Editing an antibody against a PqqD family protein

The target is a PqqD family protein from Chloroflexota, or possibly one domain of it: MIDNDSRVTWHAQVAARLVDDQALIVLTQRGEVLVLNASGTWLWNLLEQARTVHELTTRLATRFRLTEPQASGDVQRFVANLLEVGAIVEV

The starting antibody Fv, with each chain numbered sequentially, is: VH: EVQLVESGGGLVKPGGSLRLSCAASGYTYSNYKMHWVRQAPGKGLEWIGYINSGGTVTHYNEKFKTRFTISVDKAKNSAYLQMNSLRAEDTAVYYCTRLDTAEGGLNYWGQGTLVTVSS VL: DIQMTQSPSSLSASVGDRVTITCRASEDIYNLLAWYQQKPGKVPKLLIYDASNLHTGVPSRFSGTGSGTDYTLTISSLQPEDVATYFCQQRDGFRYTFGQGTKLEIK

Modelled complex:
């Protein structure tokens, strides 16, 4: 479980584009493309600047009318997955 | 502290092309987004687009994306704006401005370079 | 595309006055809004980001409020050095849009 005070943002070398309103992250070392859904794409846009896990959770809950536990679960998975593949970094 | 200096502005005829440069010095972070913004004389600010420091994410104002291209050269700490098919209404001061990941806004601005498009 | 409309287009106020400038977005921008100050002959300077966060070094007389489509910049006690044009700017949807600007003068 990632600390709510942890700050994350795009990796400096990340490759991504927007296609049909979905963020596509190019994972060049793996030869794969990660396609984000609507909420993941919105979180991706927020991470253009560094944000805490807490802020991401609060903003996601408000934007998509989720409970705090639902938003926390979604943000935890999103951040963990993107840290693992190197699309975002902790700062 | 980061300082940005634009160059390459000047007088150009309609239909012409021009390449602007933005050189950064005093650099402390490698993870930034470089934006281009213009301001016609006596007018407001107009966003053109941005590129990440790796050169692998770009986003453009739709108004410009067929005529203008943003690029970076990491080795020179520089960004570029290639402008093609220039028109009189493209006359403006062109700024490079930068978002470092620590802040949520365009917090570093160059002094601008003037582009005049005139017959 | 999201349109940003500022009001008023210009205003005059006296030193010490409370000044408010508003910015309206054509749709919800989820507090992804910044305010900039451009003094005569100078380049723009960031004042506020994310609707209400004061940028480092900006005097505390500046504040931002709002949500949804309606946002406000407030100067609690106008100073002579606050003569400038003020711009709002949204950044939702991977795009940046500036308002048309508000010119502030001292009486």

All structures and outcomes here are computed predictions, and none has been confirmed by experiment.

What does heavy-chain Val57Ile/Thr101Phe do to the starting design, our first reference?

Result: Predicted binding is about unchanged, so the reference stays. In CDR-H2, the larger Ile57 adds target Ala15 to valine's contacts with Trp10, Val14 and Ala16. In CDR-H3, Phe101 keeps the backbone hydrogen bond to target Ala50 but trades Thr9 for Val91.

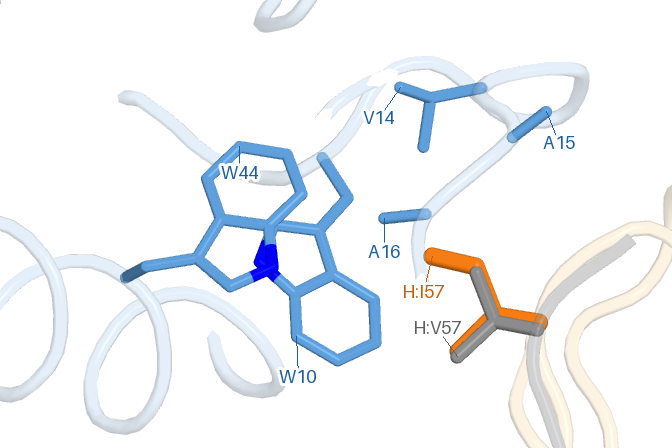
Heavy-chain Val57Ile, old side chain gray and new orange, with target Trp10, Val14, Ala15 and Ala16 in blue. Here and below, any dashes link polar atoms that lie close in one sampled model; some don't hold up in repeat predictions, and the text doesn't count them.

How does heavy-chain Gly54Ala with light-chain Asp92Met fare?

Result: It is a far poorer predicted binder and cannot be placed reliably on the target. In the reference, Gly54 bonds backbone to backbone with target Ala12, and Asp92 in CDR-L3 hydrogen-bonds to target Trp42, which methionine is poorly suited to do.

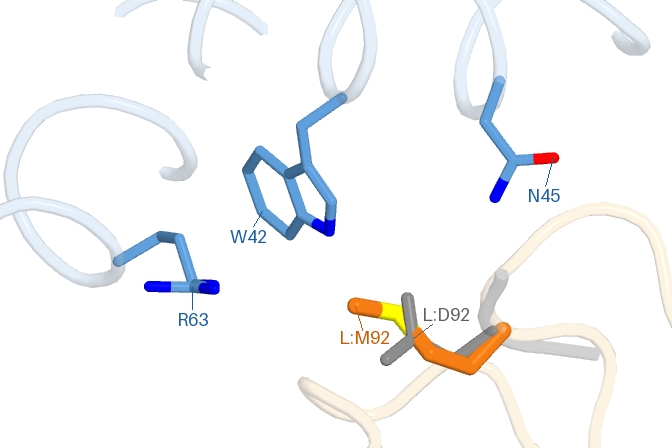
Light-chain Asp92Met, overlaid on the reference pose, near target Trp42, Asn45 and Arg63.

What about heavy-chain Asn31Ile with light-chain Arg91Tyr?

Result: This design comes out far behind in the prediction. Ile31 in CDR-H1 cannot make asparagine's hydrogen bond to the backbone of target Trp10. Uncharged Tyr91 gives up arginine's salt bridge to target Glu48 and its hydrogen bonds to Asn45.

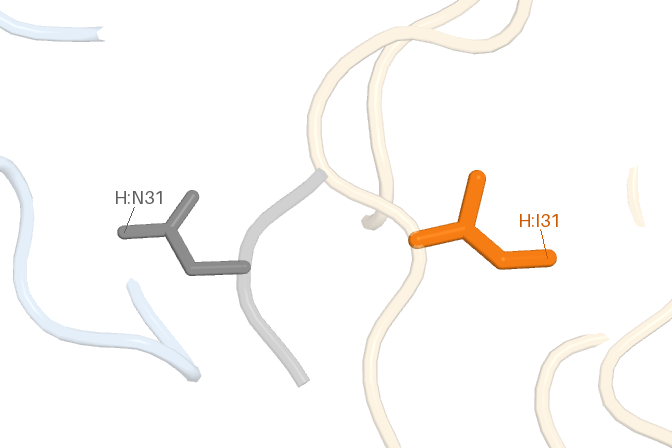
Heavy-chain Asn31Ile, with the reference overlaid on the new pose and no target residue within drawing range.

What follows from heavy-chain Gly54Pro/Gly104Lys?

Result: The pair makes a much poorer predicted binder, with no dependable pose. Proline restricts the backbone that bonds to target Ala12, while lysine adds bulk and charge where Gly104 in CDR-H3 only grazes target Gln49. Either could be responsible.

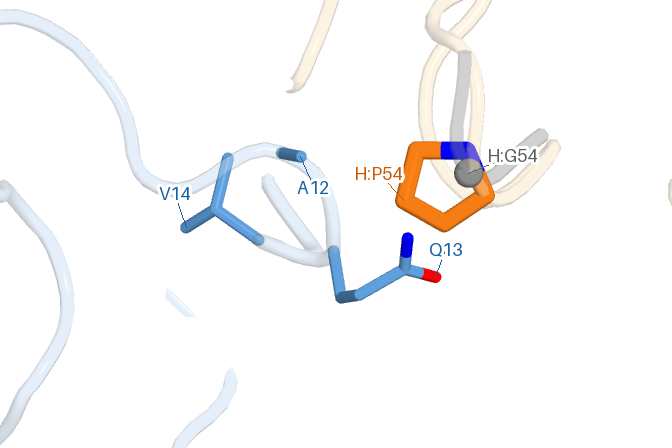
Heavy-chain Gly54Pro, overlaid on the reference pose, beside target Ala12, Gln13 and Val14.

How does heavy-chain Leu99Met with light-chain Leu32Phe compare?

Result: It falls far behind in the prediction, and its placement is uncertain. Leu99 only brushes target Glu48 and Gln49, whereas Leu32 in CDR-L1 rests against Leu46 on a target helix. An aromatic ring may fit badly there.

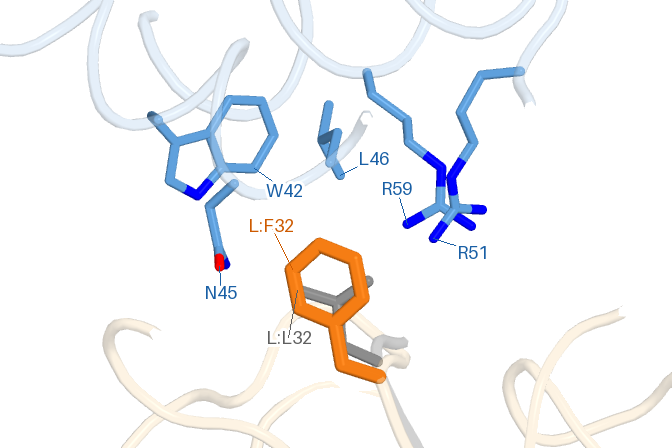
Light-chain Leu32Phe near target Trp42, Leu46, Arg51 and Arg59.

What happens with heavy-chain Ser53Lys and light-chain Arg91Glu?

Result: Again the design is a far poorer predicted binder. Lys53 loses serine's hydrogen bond to the backbone of target Ala12. Glu91 holds no lasting contact, plausibly because an acid now replaces the positive partner of target Glu48.

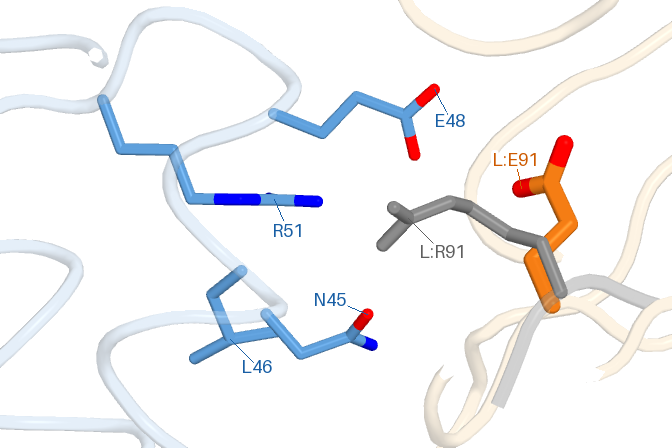
Light-chain Arg91Glu near target Asn45, Glu48 and Arg51.

What does heavy-chain Val57Ile do alongside light-chain Tyr30Phe?

Result: This design comes out ahead in the prediction and becomes the reference. Ile57 again reaches target Ala15, and neighboring Thr56 gains a hydrogen bond to the backbone of target Gln13. Phe30 in CDR-L1 still lies against target Trp42 and Arg63, so tyrosine's hydrogen bond to Arg63 seems dispensable. Neither edit is tested alone.

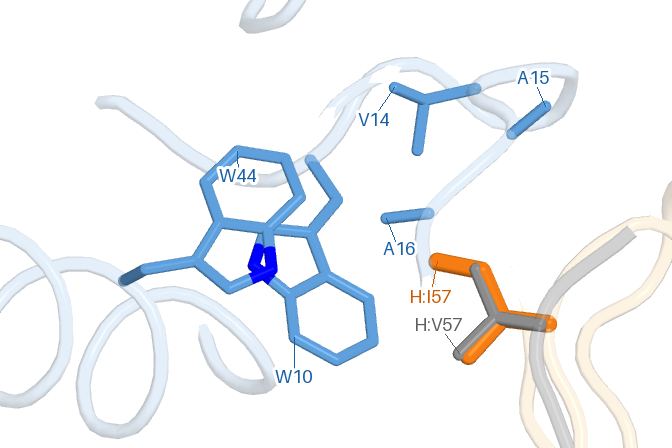
Heavy-chain Val57Ile with target Trp10, Val14, Ala15 and Ala16.

How does light-chain Leu32Trp/Phe94Trp perform?

Result: It is a far poorer predicted binder, without a trustworthy pose. Phe94 in CDR-L3 nestles among target Leu18, Thr41, Trp44 and Asn45, and Leu32 meets target Leu46. Tryptophan may be too large for either site.

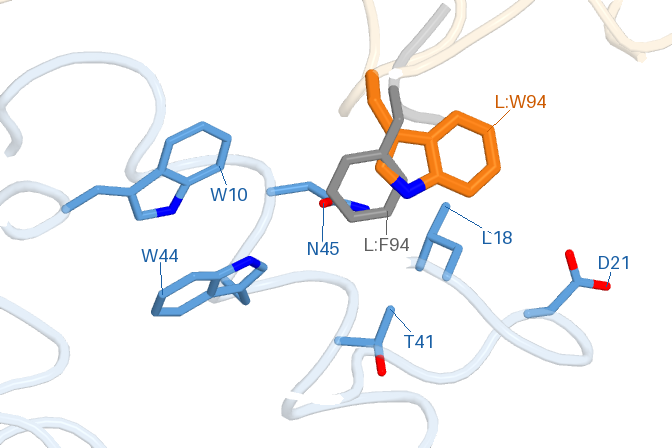
Light-chain Phe94Trp among target Trp10, Leu18, Thr41, Trp44 and Asn45.

What is the effect of heavy-chain Lys33Leu/Thr101Asn?

Result: The design is a better predicted binder, and both edits enter the reference. Leu33 in CDR-H1 keeps lysine's packing against target Trp10 and Glu48 but drops its hydrogen bond to the Glu48 backbone. Asn101 supplies that bond and also touches target Thr9, so the edits may complement each other. Heavy-chain Tyr50 gains a hydrogen bond to Glu48 too.

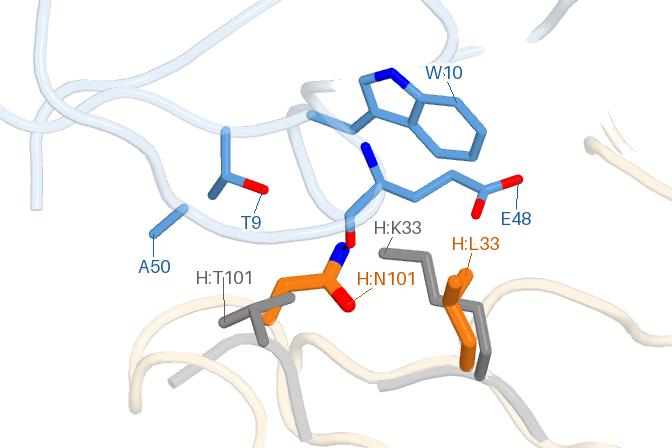
Heavy-chain Lys33Leu/Thr101Asn with target Thr9, Trp10, Glu48 and Ala50.

Where does light-chain Leu32Ile/Phe94Tyr land?

Result: It comes out behind in the prediction. Ile32 still meets target Leu46, but Tyr94 retains only target Leu18, losing Trp10, Thr41, Trp44 and Asn45. The added hydroxyl may keep the ring from seating in this largely nonpolar pocket.

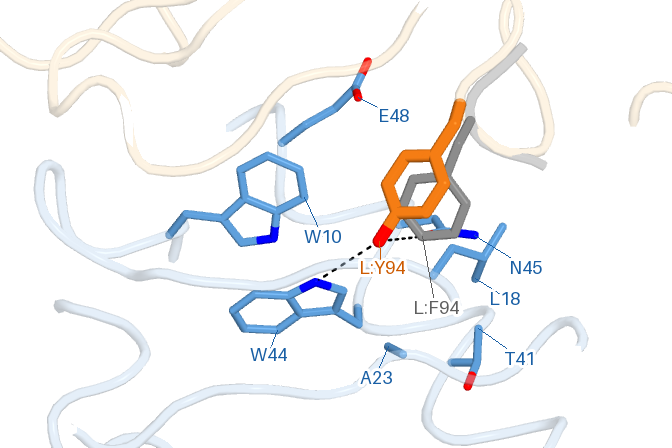
Light-chain Phe94Tyr near target Trp10, Leu18, Thr41, Trp44 and Asn45.

What about heavy-chain Gly54Ala with light-chain Phe30Leu?

Result: The combination is a poorer predicted binder. Leu30 keeps the ring's contacts and adds target Thr62. Ala54 touches target Gln13 but loses the backbone bond to Ala12. Every design replacing Gly54 trails in the prediction, suggesting that this loop needs glycine's flexibility, though each carries a second edit.

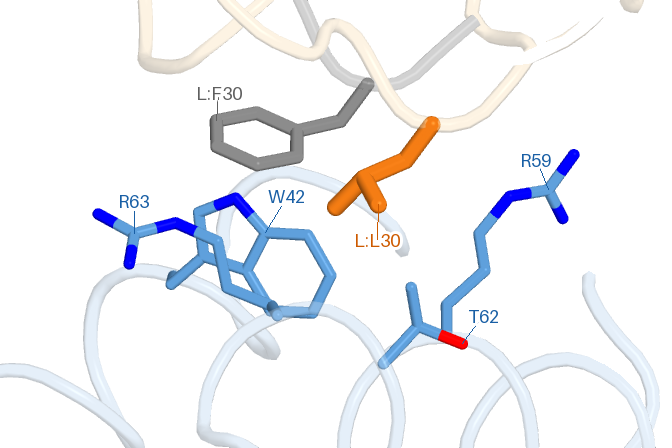
Light-chain Phe30Leu with target Trp42, Arg59, Thr62 and Arg63.

How does heavy-chain Leu33Gln/Gly104Tyr compare?

Result: It draws roughly level in the prediction, and the reference is kept. Gln33 stays against target Trp10 and exchanges packing on Glu48 for a hydrogen bond to its backbone. Tyr104 leans on target Gln49, so there appears to be room for a large side chain here.

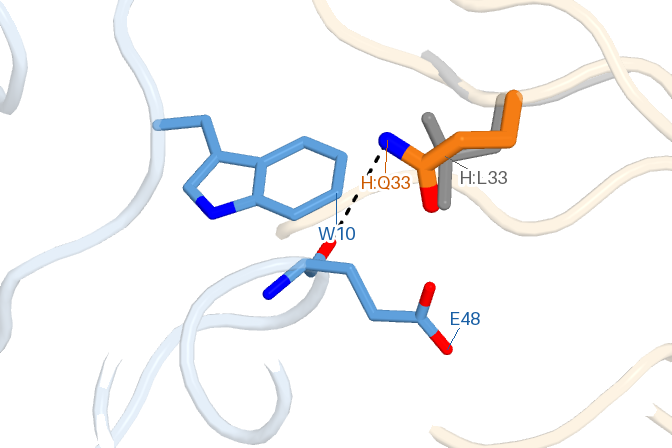
Heavy-chain Leu33Gln with target Trp10 and Glu48.

What does heavy-chain Tyr50Met/Ser53Val do?

Result: The prediction puts it behind the reference. Tyr50 in CDR-H2 lies against target Trp10 and Glu48 and hydrogen-bonds to the latter, whereas methionine only skims Trp10. Val53 gains packing on target Ala12, apparently too little to compensate.

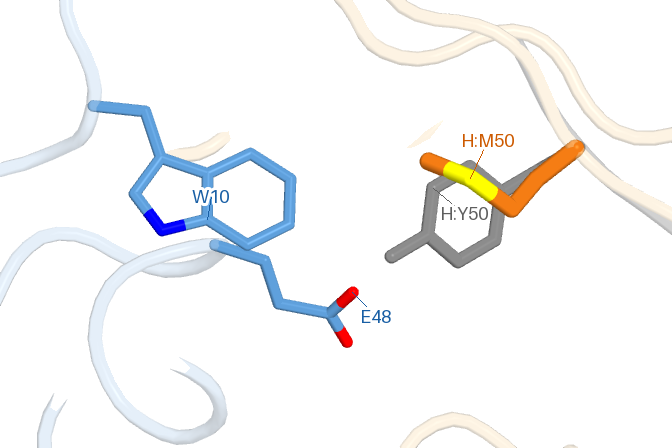
Heavy-chain Tyr50Met with target Trp10 and Glu48.

How does light-chain Leu32Glu/Asp92Asn fare?

Result: Predicted binding is much the same, leaving the reference in place. Glu32 keeps the contact with target Leu46 and adds salt bridges to Arg51 and Arg59, while Asn92 loses the hydrogen bond to target Trp42. Gain and loss may cancel.

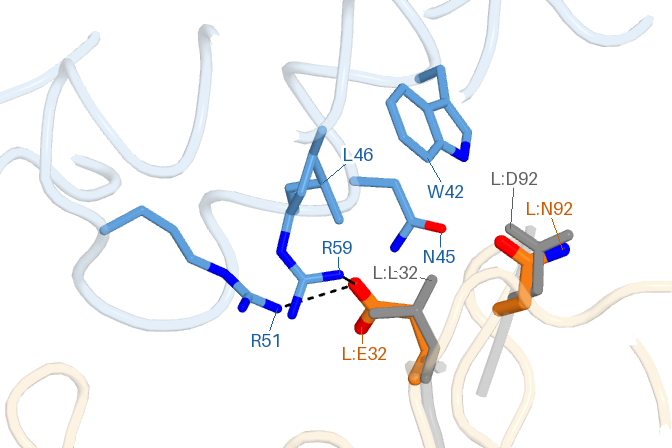
Light-chain Leu32Glu/Asp92Asn with target Trp42, Leu46, Arg51 and Arg59.

What follows from heavy-chain Asn31Asp/Ile57Val?

Result: This is a poorer predicted binder. Asp31 loses the hydrogen bond to the backbone of target Trp10, perhaps because, like isoleucine, it has no side-chain donor. Val57 touches the same four target residues as Ile57, although nearby Gly54 and Thr56 each lose a bond to the target's backbone.

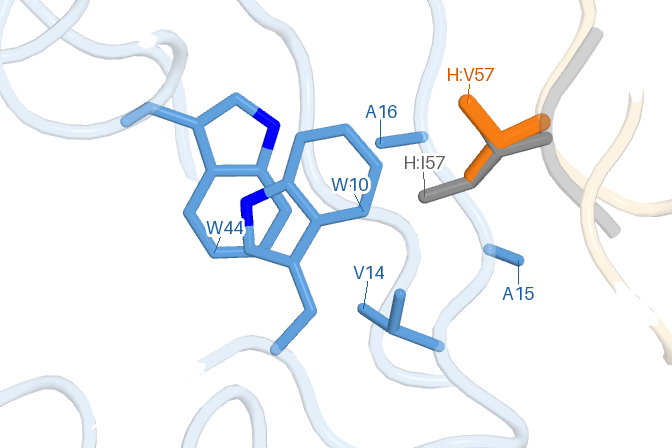
Heavy-chain Ile57Val with target Trp10, Val14, Ala15 and Ala16.

What happens with heavy-chain Tyr50Arg and light-chain Asp50Glu?

Result: The design comes out far behind in the prediction. Arg50 leaves target Trp10 but forms a salt bridge with Glu48 and a hydrogen bond to Asn45. Light-chain Glu50 in CDR-L2 preserves aspartate's salt bridges to target Arg51 and Arg59, still near the like-charged Glu55. These contacts do not explain so large a drop.

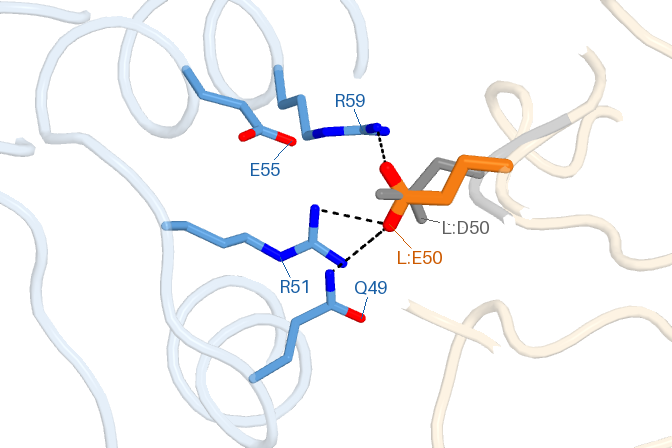
Light-chain Asp50Glu with target Gln49, Arg51, Glu55 and Arg59.

The best design carries heavy-chain Lys33Leu/Val57Ile/Thr101Asn and light-chain Tyr30Phe. It is a far better predicted binder than the start, with a confidently modelled interface: VH: EVQLVESGGGLVKPGGSLRLSCAASGYTYSNYLMHWVRQAPGKGLEWIGYINSGGTITHYNEKFKTRFTISVDKAKNSAYLQMNSLRAEDTAVYYCTRLDNAEGGLNYWGQGTLVTVSS VL: DIQMTQSPSSLSASVGDRVTITCRASEDIFNLLAWYQQKPGKVPKLLIYDASNLHTGVPSRFSGTGSGTDYTLTISSLQPEDVATYFCQQRDGFRYTFGQGTKLEIK

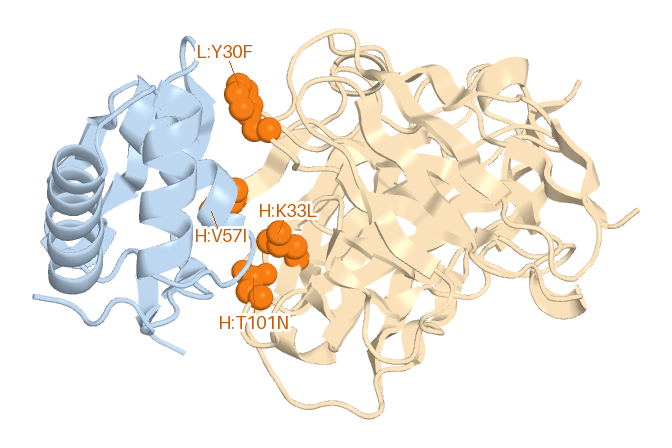
The final complex, target pale blue and binder pale orange, with side chains changed from the start as orange spheres.

What does this target want from a binder? Because the edits come in pairs, each preference is an inference. Along the target stretch from Trp10 to Ala16, the predictions favor backbone hydrogen bonding by heavy-chain Asn31, Asn52, Gly54 and Thr56, with nonpolar Ile57 alongside. Around target Trp10 and Glu48, they favor heavy-chain Tyr50, leucine or glutamine at 33, and a donor such as Asn101 for the Glu48 backbone.

In the light chain, they favor positive Arg91 opposite target Glu48, acidic Asp50 opposite target Arg51 and Arg59, and Asp92 bonded to target Trp42. Phenylalanine suits both position 30, against target Trp42 and Arg63, and position 94, in the pocket around target Leu18 and Trp44.

The predictions argue against replacing heavy-chain Asn31, Gly54 or Tyr50, removing the positive charge at light-chain 91, placing an aromatic ring at light-chain 32, or enlarging light-chain Phe94.